# Editing an antibody Fv against an antitoxin Xre/MbcA/ParS-like toxin-binding domain protein

The target, from Cyanobacteriota: MVLLKAVRRAGEELGLKPQEIDQAIGKRARYSSSERLPKGNNRNFVRQMKVQIQSSMDPHTQQMMIASVLRLHRSLSALVGGDITLMRHWMATANRHTGGVPREQLQDPGQLVKLVQYLDAMRGRP

The starting Fv, numbered sequentially along each chain: VH: QVQLKESGPGLVAPSQSLSITCTVSGFSLTRYYVHWVRQPPGKGLEWLGVIDTDGNTAYNSALMSRLSINRDNSKSQVFLKLNSLQTDDTAIYYCAREGEGFPFAFKYWGQGTLVTVSA VL: DIQMTQSPASLSASVGETVTITCRASENIGRILAWYQHKQGKSPQLLVYNADFLEEGVPSRFSGSGSGTQFSLKINSLQPEDFGSYYCQHFGNSLFTFGGGTKLEIK

Structure prediction before any mutation:
Amino acid sequence: MVLLKAVRRAGEELGLKPQEIDQAIGKRARYSSSERLPKGNNRNFVRQMKVQIQSSMDPHTQQMMIASVLRLHRSLSALVGGDITLMRHWMATANRHTGGVPREQLQDPGQLVKLVQYLDAMRGRP
Amino acid sequence: QVQLKESGPGLVAPSQSLSITCTVSGFSLTRYYVHWVRQPPGKGLEWLGVIDTDGNTAYNSALMSRLSINRDNSKSQVFLKLNSLQTDDTAIYYCAREGEGFPFAFKYWGQGTLVTVSA
Amino acid sequence: DIQMTQSPASLSASVGETVTITCRASENIGRILAWYQHKQGKSPQLLVYNADFLEEGVPSRFSGSGSGTQFSLKINSLQPEDFGSYYCQHFGNSLFTFGGGTKLEIK
Repeated sequence: MVLLKAVRRAGEELGLKPQEIDQAIGKRARYSSSERLPKGNNRNFVRQMKVQIQSSMDPHTQQMMIASVLRLHRSLSALVGGDITLMRHWMATANRHTGGVPREQLQDPGQLVKLVQYLDAMRGRP
Repeated sequence: QVQLKESGPGLVAPSQSLSITCTVSGFSLTRYYVHWVRQPPGKGLEWLGVIDTDGNTAYNSALMSRLSINRDNSKSQVFLKLNSLQTDDTAIYYCAREGEGFPFAFKYWGQGTLVTVSA
Repeated sequence: DIQMTQSPASLSASVGETVTITCRASENIGRILAWYQHKQGKSPQLLVYNADFLEEGVPSRFSGSGSGTQFSLKINSLQPEDFGSYYCQHFGNSLFTFGGGTKLEIK
């Protein structure tokens, strides 16, 4: 509970939409009303309702993603002295050293680790 | 290969408007911020403004009443407009792109274009 | 607004000398500082970013240092091609700010 609130606040400061941070940490999938009214002979409504219920991310992976997002936020904040505009700026622009745009890379555990490692190297001078 | 090139009018009369086009190649305007910087003769570098990856802008406060930056992503162009020109707006005007991984510095610069404001 | 005070405003030195240019911020800016060389008739060239990271292709005789409010650019063993103007730059509060510049003249 406390960590979920912290990671959502961190995500907001990083410039993520609520849906983006929730997706990264494996929270509830969004419902669609179109999935309640299957048409024709397509009898996949049970599958569609299961998609509407929740994410399937296991608790261990979720905790690692939460910790990594919090670490990303801390490392980036240290680099820019807590300036939220600079944090969002860094998240929004492409970085060939990490292989993409950080805001997009945050969704993947391996890429998120690369972001944290990159920022630690950038601020790691004593 | 990242390139930026400014194209401007050269000579403009006072009280008129200046329009400069920055044509970029080797990157997308939706992935990098582009900035404008000028240097008046015999003076230092002056930052003018920026357009971000979403098309939002910020400007030097001393100029913001006269300055606008726009873009056309499909043409890979960024536009600078400066209204109500004065002779002290004479300068070399540059567009510049931020670096990778540390986007708080200007890694790539255009050649610059001289704009002279004179009657 | 953050003020960037660069000193000296001008400097004369001989080839082979070591020179230091300083930049002072009016408040703590962490390490968000860059250095540029600007030769007449050329575009500015990034030398150092993140206070002390040397840009690719820049000779190792250039080095940056500092954090917080005090920053320096050092040029060891000055070469004839090093003459020109030098600027520090900070980015904060959505604004890029240049120092006033240092004109380096070679005797």

All structures and outcomes here are computed predictions, and none has been confirmed by experiment.

## Heavy R31G/F102Y and light E56W/S94K

How does the starting design respond to these four edits?

It ranks far lower and is kept unchanged. Originally, heavy R31 in CDR-H1 lies against target A94 and V101, and heavy F102 in CDR-H3 meets target M122. Light E56 and S94 only graze the target. The variant has no reliable placement, so the loss cannot be traced to one edit.

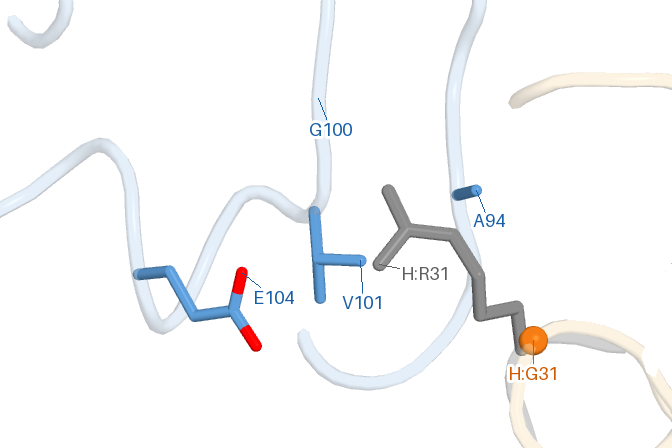
Heavy R31G overlaid on the earlier pose near target A94, V101 and E104, with the old side chain gray, the new orange and the target blue. Each close-up shows one of several predicted models, with close polar atoms joined by dashes; the text follows the consensus of the predictions, so the two can differ.

## Heavy E100D and light F96W

What follows from a shorter acid in CDR-H3 and a larger ring in CDR-L3?

A predicted gain follows, and both edits enter the working design. Heavy E100 forms a salt bridge with target R96, whereas D100 nestles against target N95 and R96 and hydrogen-bonds to the latter's backbone. Light W96 just reaches target H89, where phenylalanine has no steady contact. The shorter acid may fit this target loop better, though either edit could be responsible.

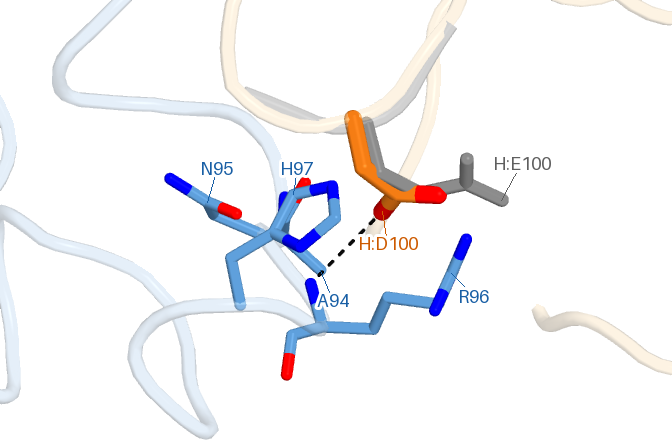
Heavy E100D beside target N95 and R96.

## Heavy R31V and light D52W

What if two charged residues become hydrophobic?

Predicted affinity is far lower. In the working design, heavy R31 also pairs with target E104, a salt bridge valine cannot make. Light D52 in CDR-L2 has no lasting contact. Losing the arginine is a plausible cause, but the variant cannot be placed reliably enough to tell.

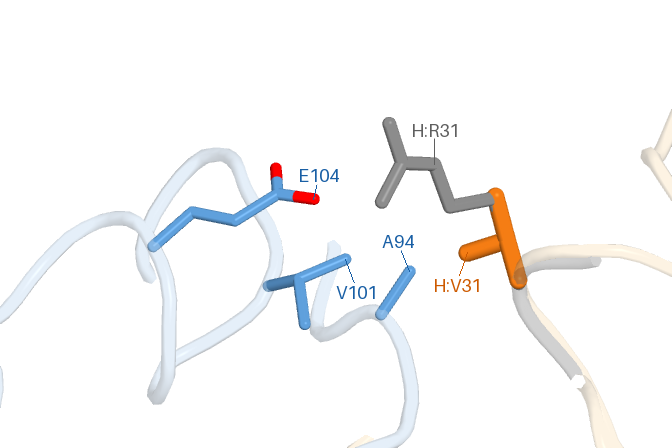
Heavy R31V overlaid on the earlier pose near target A94, V101 and E104.

## Heavy R31K/Y32H/Y33A/F104A

How do three CDR-H1 edits and one in CDR-H3 fare together?

The variant ranks lower. Heavy K31 keeps its backbone hydrogen bond to target A94 but loses the bridge to E104, while heavy H32 adds contact with target T93. The alanines give up most of heavy Y33's contact with target H89 and T93, and heavy F104's hold on target V80, L86 and H89. Losing those rings may outweigh new bonds elsewhere.

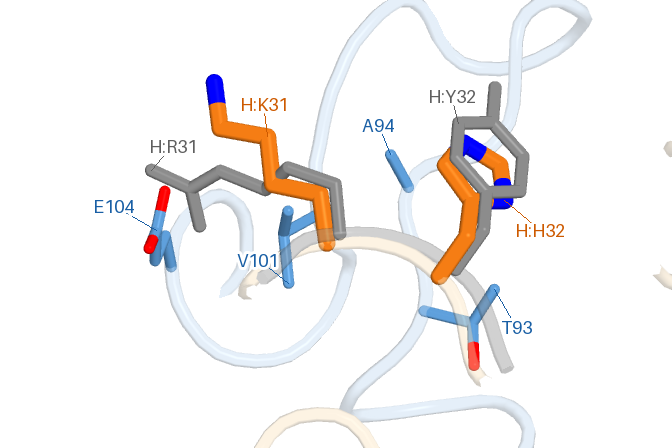
Heavy R31K/Y32H with target T93, A94, V101 and E104.

## Heavy Y32F/G101L/P103N and light N50K

What happens when a CDR-H3 glycine and proline change along with two other residues?

The predicted loss is large, and the binder shifts position. Heavy G101's backbone bonds to target W90, but leucine leans on target H97 instead. Heavy N103 gives up proline's contacts with target H89 and W90. Heavy F32 still meets target A94, and light K50 remains marginal. Glycine and proline strongly influence backbone shape, so the loop may have been distorted.

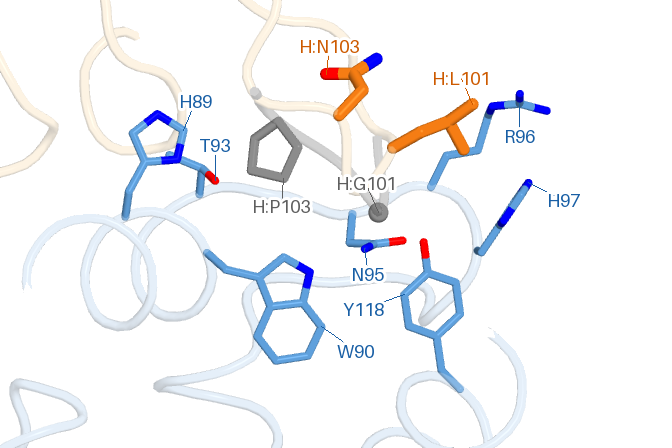
Heavy G101L/P103N near target H89, W90 and H97.

## Light F53Q

What does a polar amide do in place of this CDR-L2 ring?

The design ranks far lower, with no dependable model of the complex. Light F53 rests against target M122 and R125. An aromatic face suits both methionine and the flat end of arginine, and glutamine probably cannot supply the same surface.

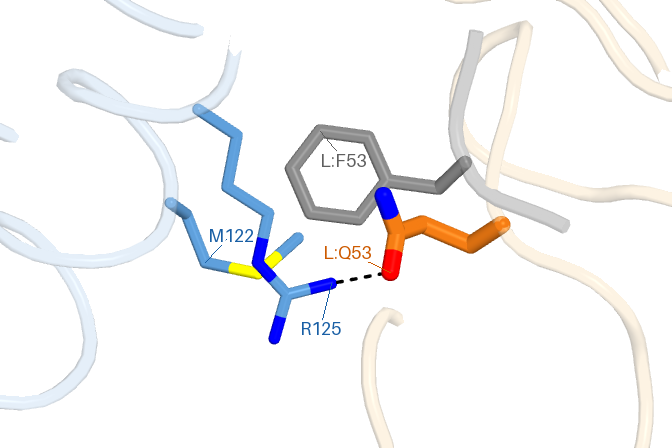
Light F53Q with target M122 and R125.

## Heavy D100N/F102L

Where do two conservative CDR-H3 edits leave the design?

They leave predicted affinity far lower. Asparagine removes the charge of heavy D100 beside target R96, and leucine removes the ring of heavy F102 beside target M122. Either could matter, and the variant's position is too uncertain to show new contacts.

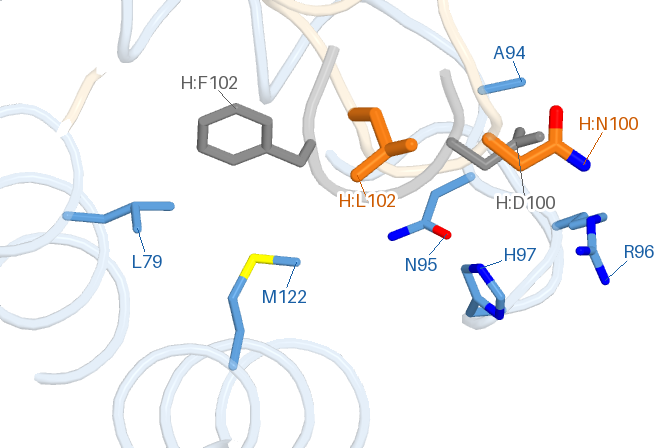
Heavy D100N/F102L overlaid on the earlier pose near target N95, R96 and M122.

## Heavy Y32F/E98D and light G30N/I32F

How does this combination across CDR-H1, CDR-H3 and CDR-L1 compare?

It ranks higher, and all four edits are carried forward. Heavy F32 still touches target A94, and heavy D98 preserves the hydrogen bond to target H89. Light N30 newly brushes target G81, while light F32 offers a broader surface to the same target V80 and L86. Elsewhere, heavy D54 gains a salt bridge to target R103 and heavy G101 loses its bond to target W90. The fit may be better overall, but no edit can be credited alone.

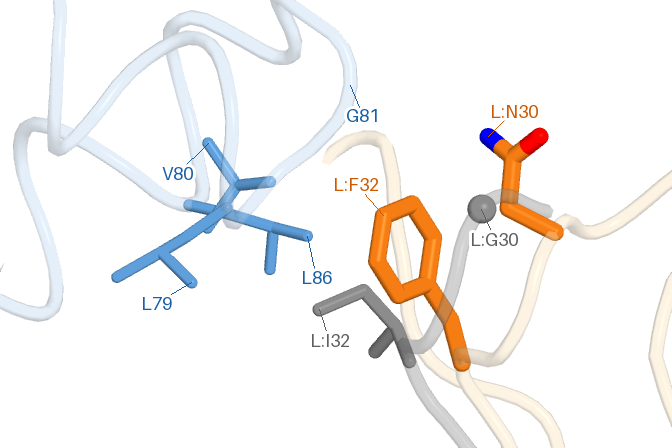
Light I32F/G30N beside target V80, G81 and L86.

## Heavy D54H

What is the effect of histidine at this CDR-H2 position?

The effect is a large predicted loss. Heavy D54 pairs with target R103, and histidine, bulkier and mostly neutral, cannot reproduce that salt bridge. The variant has no trustworthy placement, but this lone edit suggests that the site needs an acid.

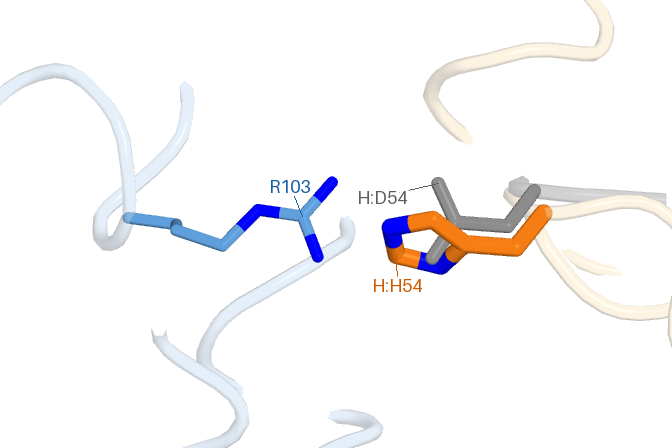
Heavy D54H overlaid on the earlier pose beside target R103.

## Heavy P103E

What happens when an acid replaces the CDR-H3 proline?

Predicted affinity is higher, and the edit joins the working design. Heavy P103 lies against target H89 and W90, whereas glutamate forms a salt bridge with target R96. Heavy D100 now bridges to that arginine too. Charge pairing seems to outweigh the lost contacts, which fits with neutral asparagine finding no partner here in an earlier step.

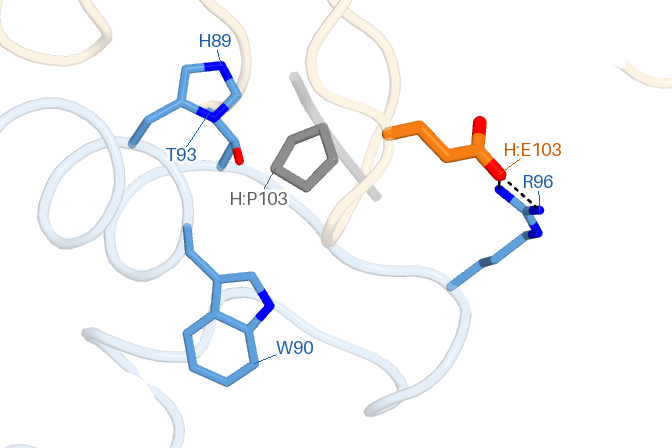
Heavy P103E with target H89, W90 and R96.

## Heavy R31Y/F32M/G101A/F102I

How do two edits each in CDR-H1 and CDR-H3 play out?

The variant ranks far lower. Heavy Y31 trades the salt bridge to target E104 for a hydrogen bond, heavy M32 keeps target A94, and heavy A101 makes only glancing contacts. Heavy F102 by now fills a hydrophobic pocket of target L76, L79, V80, W90, L119 and M122, of which isoleucine retains only M122. The underfilled pocket is a likely contributor.

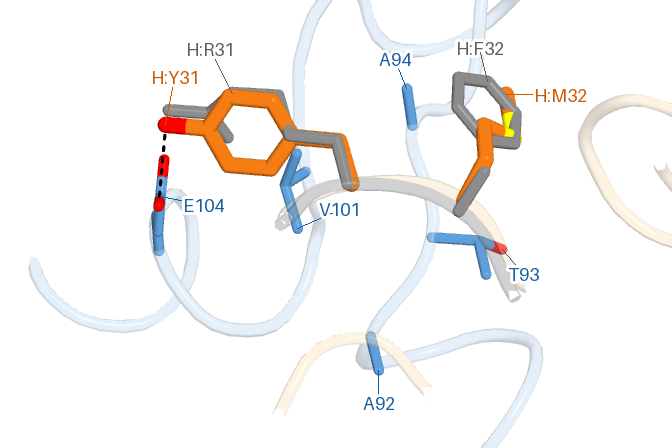
Heavy R31Y/F32M near target A94, V101 and E104.

## Heavy T53E/F102I/F104N and light F91S

What comes of replacing three phenylalanines and a CDR-H2 threonine?

A large predicted loss results, without a credible binding position. In the working design, heavy F102 occupies the pocket, heavy F104 covers target V80 and L86, and light F91 meets target L86 and H89. Heavy T53 touches target A92. Smaller or polar replacements for the rings would probably leave this largely nonpolar face poorly covered.

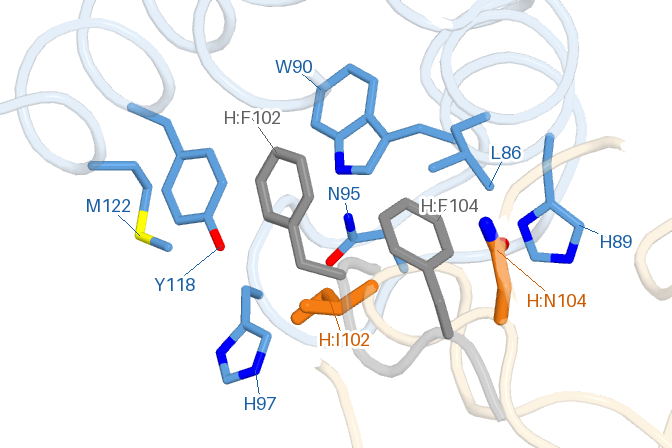
Heavy F102I/F104N overlaid on the earlier pose near target L86, W90 and M122.

## Heavy F102V and light G92M

What if one side chain shrinks in CDR-H3 while another grows in CDR-L3?

Predicted affinity is far lower. Heavy V102 only skims target W90 and M122, leaving the pocket largely empty. Light M92 presses on target D83, which glycine scarcely reaches, and light S94 loses a hydrogen bond to target T85. Both an empty pocket and a crowded CDR-L3 could contribute.

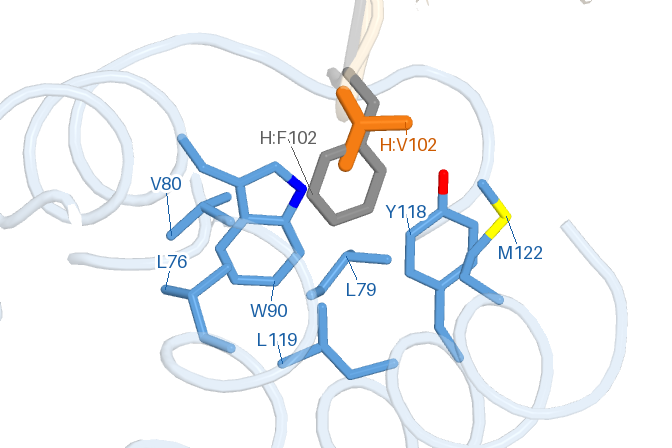
Heavy F102V with target L76, L79, V80, W90, L119 and M122.

## Light N30K

What does lysine do at this CDR-L1 position?

The ranking is essentially unchanged, and the working design keeps asparagine. Light N30 brushes target V80 and G81, while lysine settles against G81 without forming a salt bridge. This position appears to be a tolerant edge of the interface.

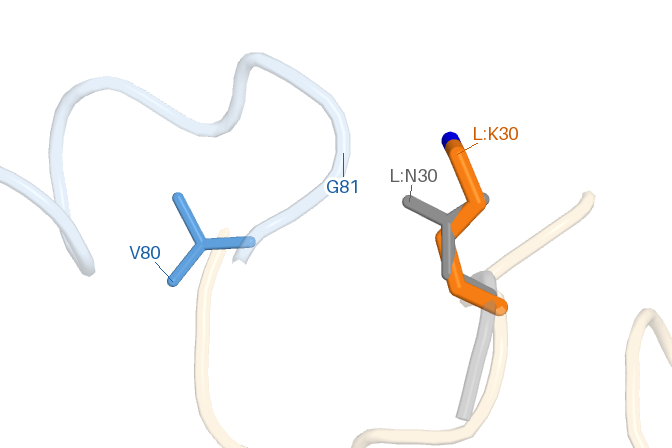
Light N30K beside target V80 and G81.

## Heavy T30V/R31N/T53E/E103D

How do edits spread over all three heavy-chain CDRs fare?

They rank far lower, and no convincing complex emerges. Heavy T30 and T53 sit by target A92. Asparagine cannot keep heavy R31's salt bridge to target E104, and aspartate may be too short to keep heavy E103's bridge to target R96. The cause remains unresolved.

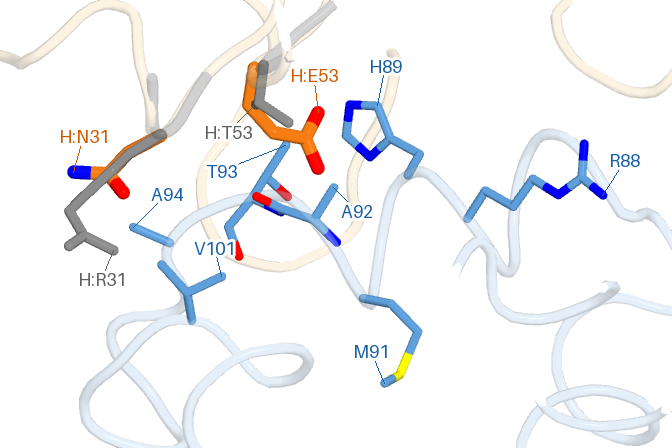
Heavy R31N/T53E overlaid on the earlier pose near target A92, A94 and V101.

## What this target wants from a binder

The best design carries heavy Y32F/E98D/E100D/P103E and light G30N/I32F/F96W. It ranks far higher than the start and has a confidently predicted interface.

Its sequence: VH: QVQLKESGPGLVAPSQSLSITCTVSGFSLTRFYVHWVRQPPGKGLEWLGVIDTDGNTAYNSALMSRLSINRDNSKSQVFLKLNSLQTDDTAIYYCARDGDGFEFAFKYWGQGTLVTVSA VL: DIQMTQSPASLSASVGETVTITCRASENINRFLAWYQHKQGKSPQLLVYNADFLEEGVPSRFSGSGSGTQFSLKINSLQPEDFGSYYCQHFGNSLWTFGGGTKLEIK

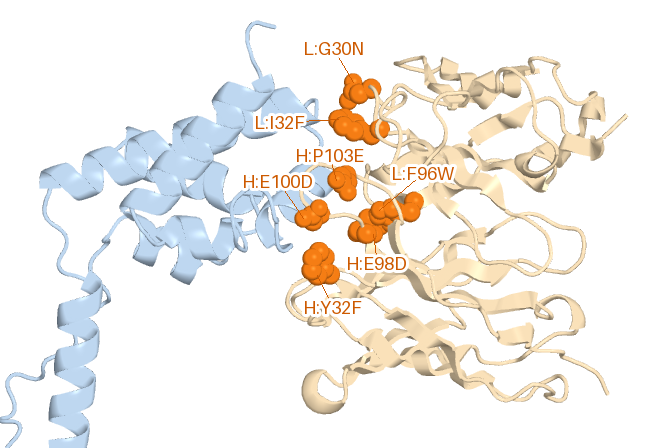
The final complex, with the target pale blue, the binder pale orange and side chains that differ from the start as orange spheres.

The predictions favor aromatic rings against the target's hydrophobic helices. Heavy F102 fills the pocket around target W90 and M122, while heavy F104, light F32 and light F91 surround target L86. Heavy Y33 and the hydrogen-bonding heavy D98 hold target H89.

They also favor matched charges: heavy D100 and E103 for target R96, heavy D54 for target R103, and heavy R31 for target E104. Steps with a single edit give the clearest support, for glutamate at heavy 103, aspartate at heavy 54 and phenylalanine at light 53, although that ring is not among the final model's main contacts.

The predictions argue against removing these acids or trading the rings for small or polar side chains. Every variant that replaces heavy R31 or F102 ranks lower, though always with other edits present, so both are best kept.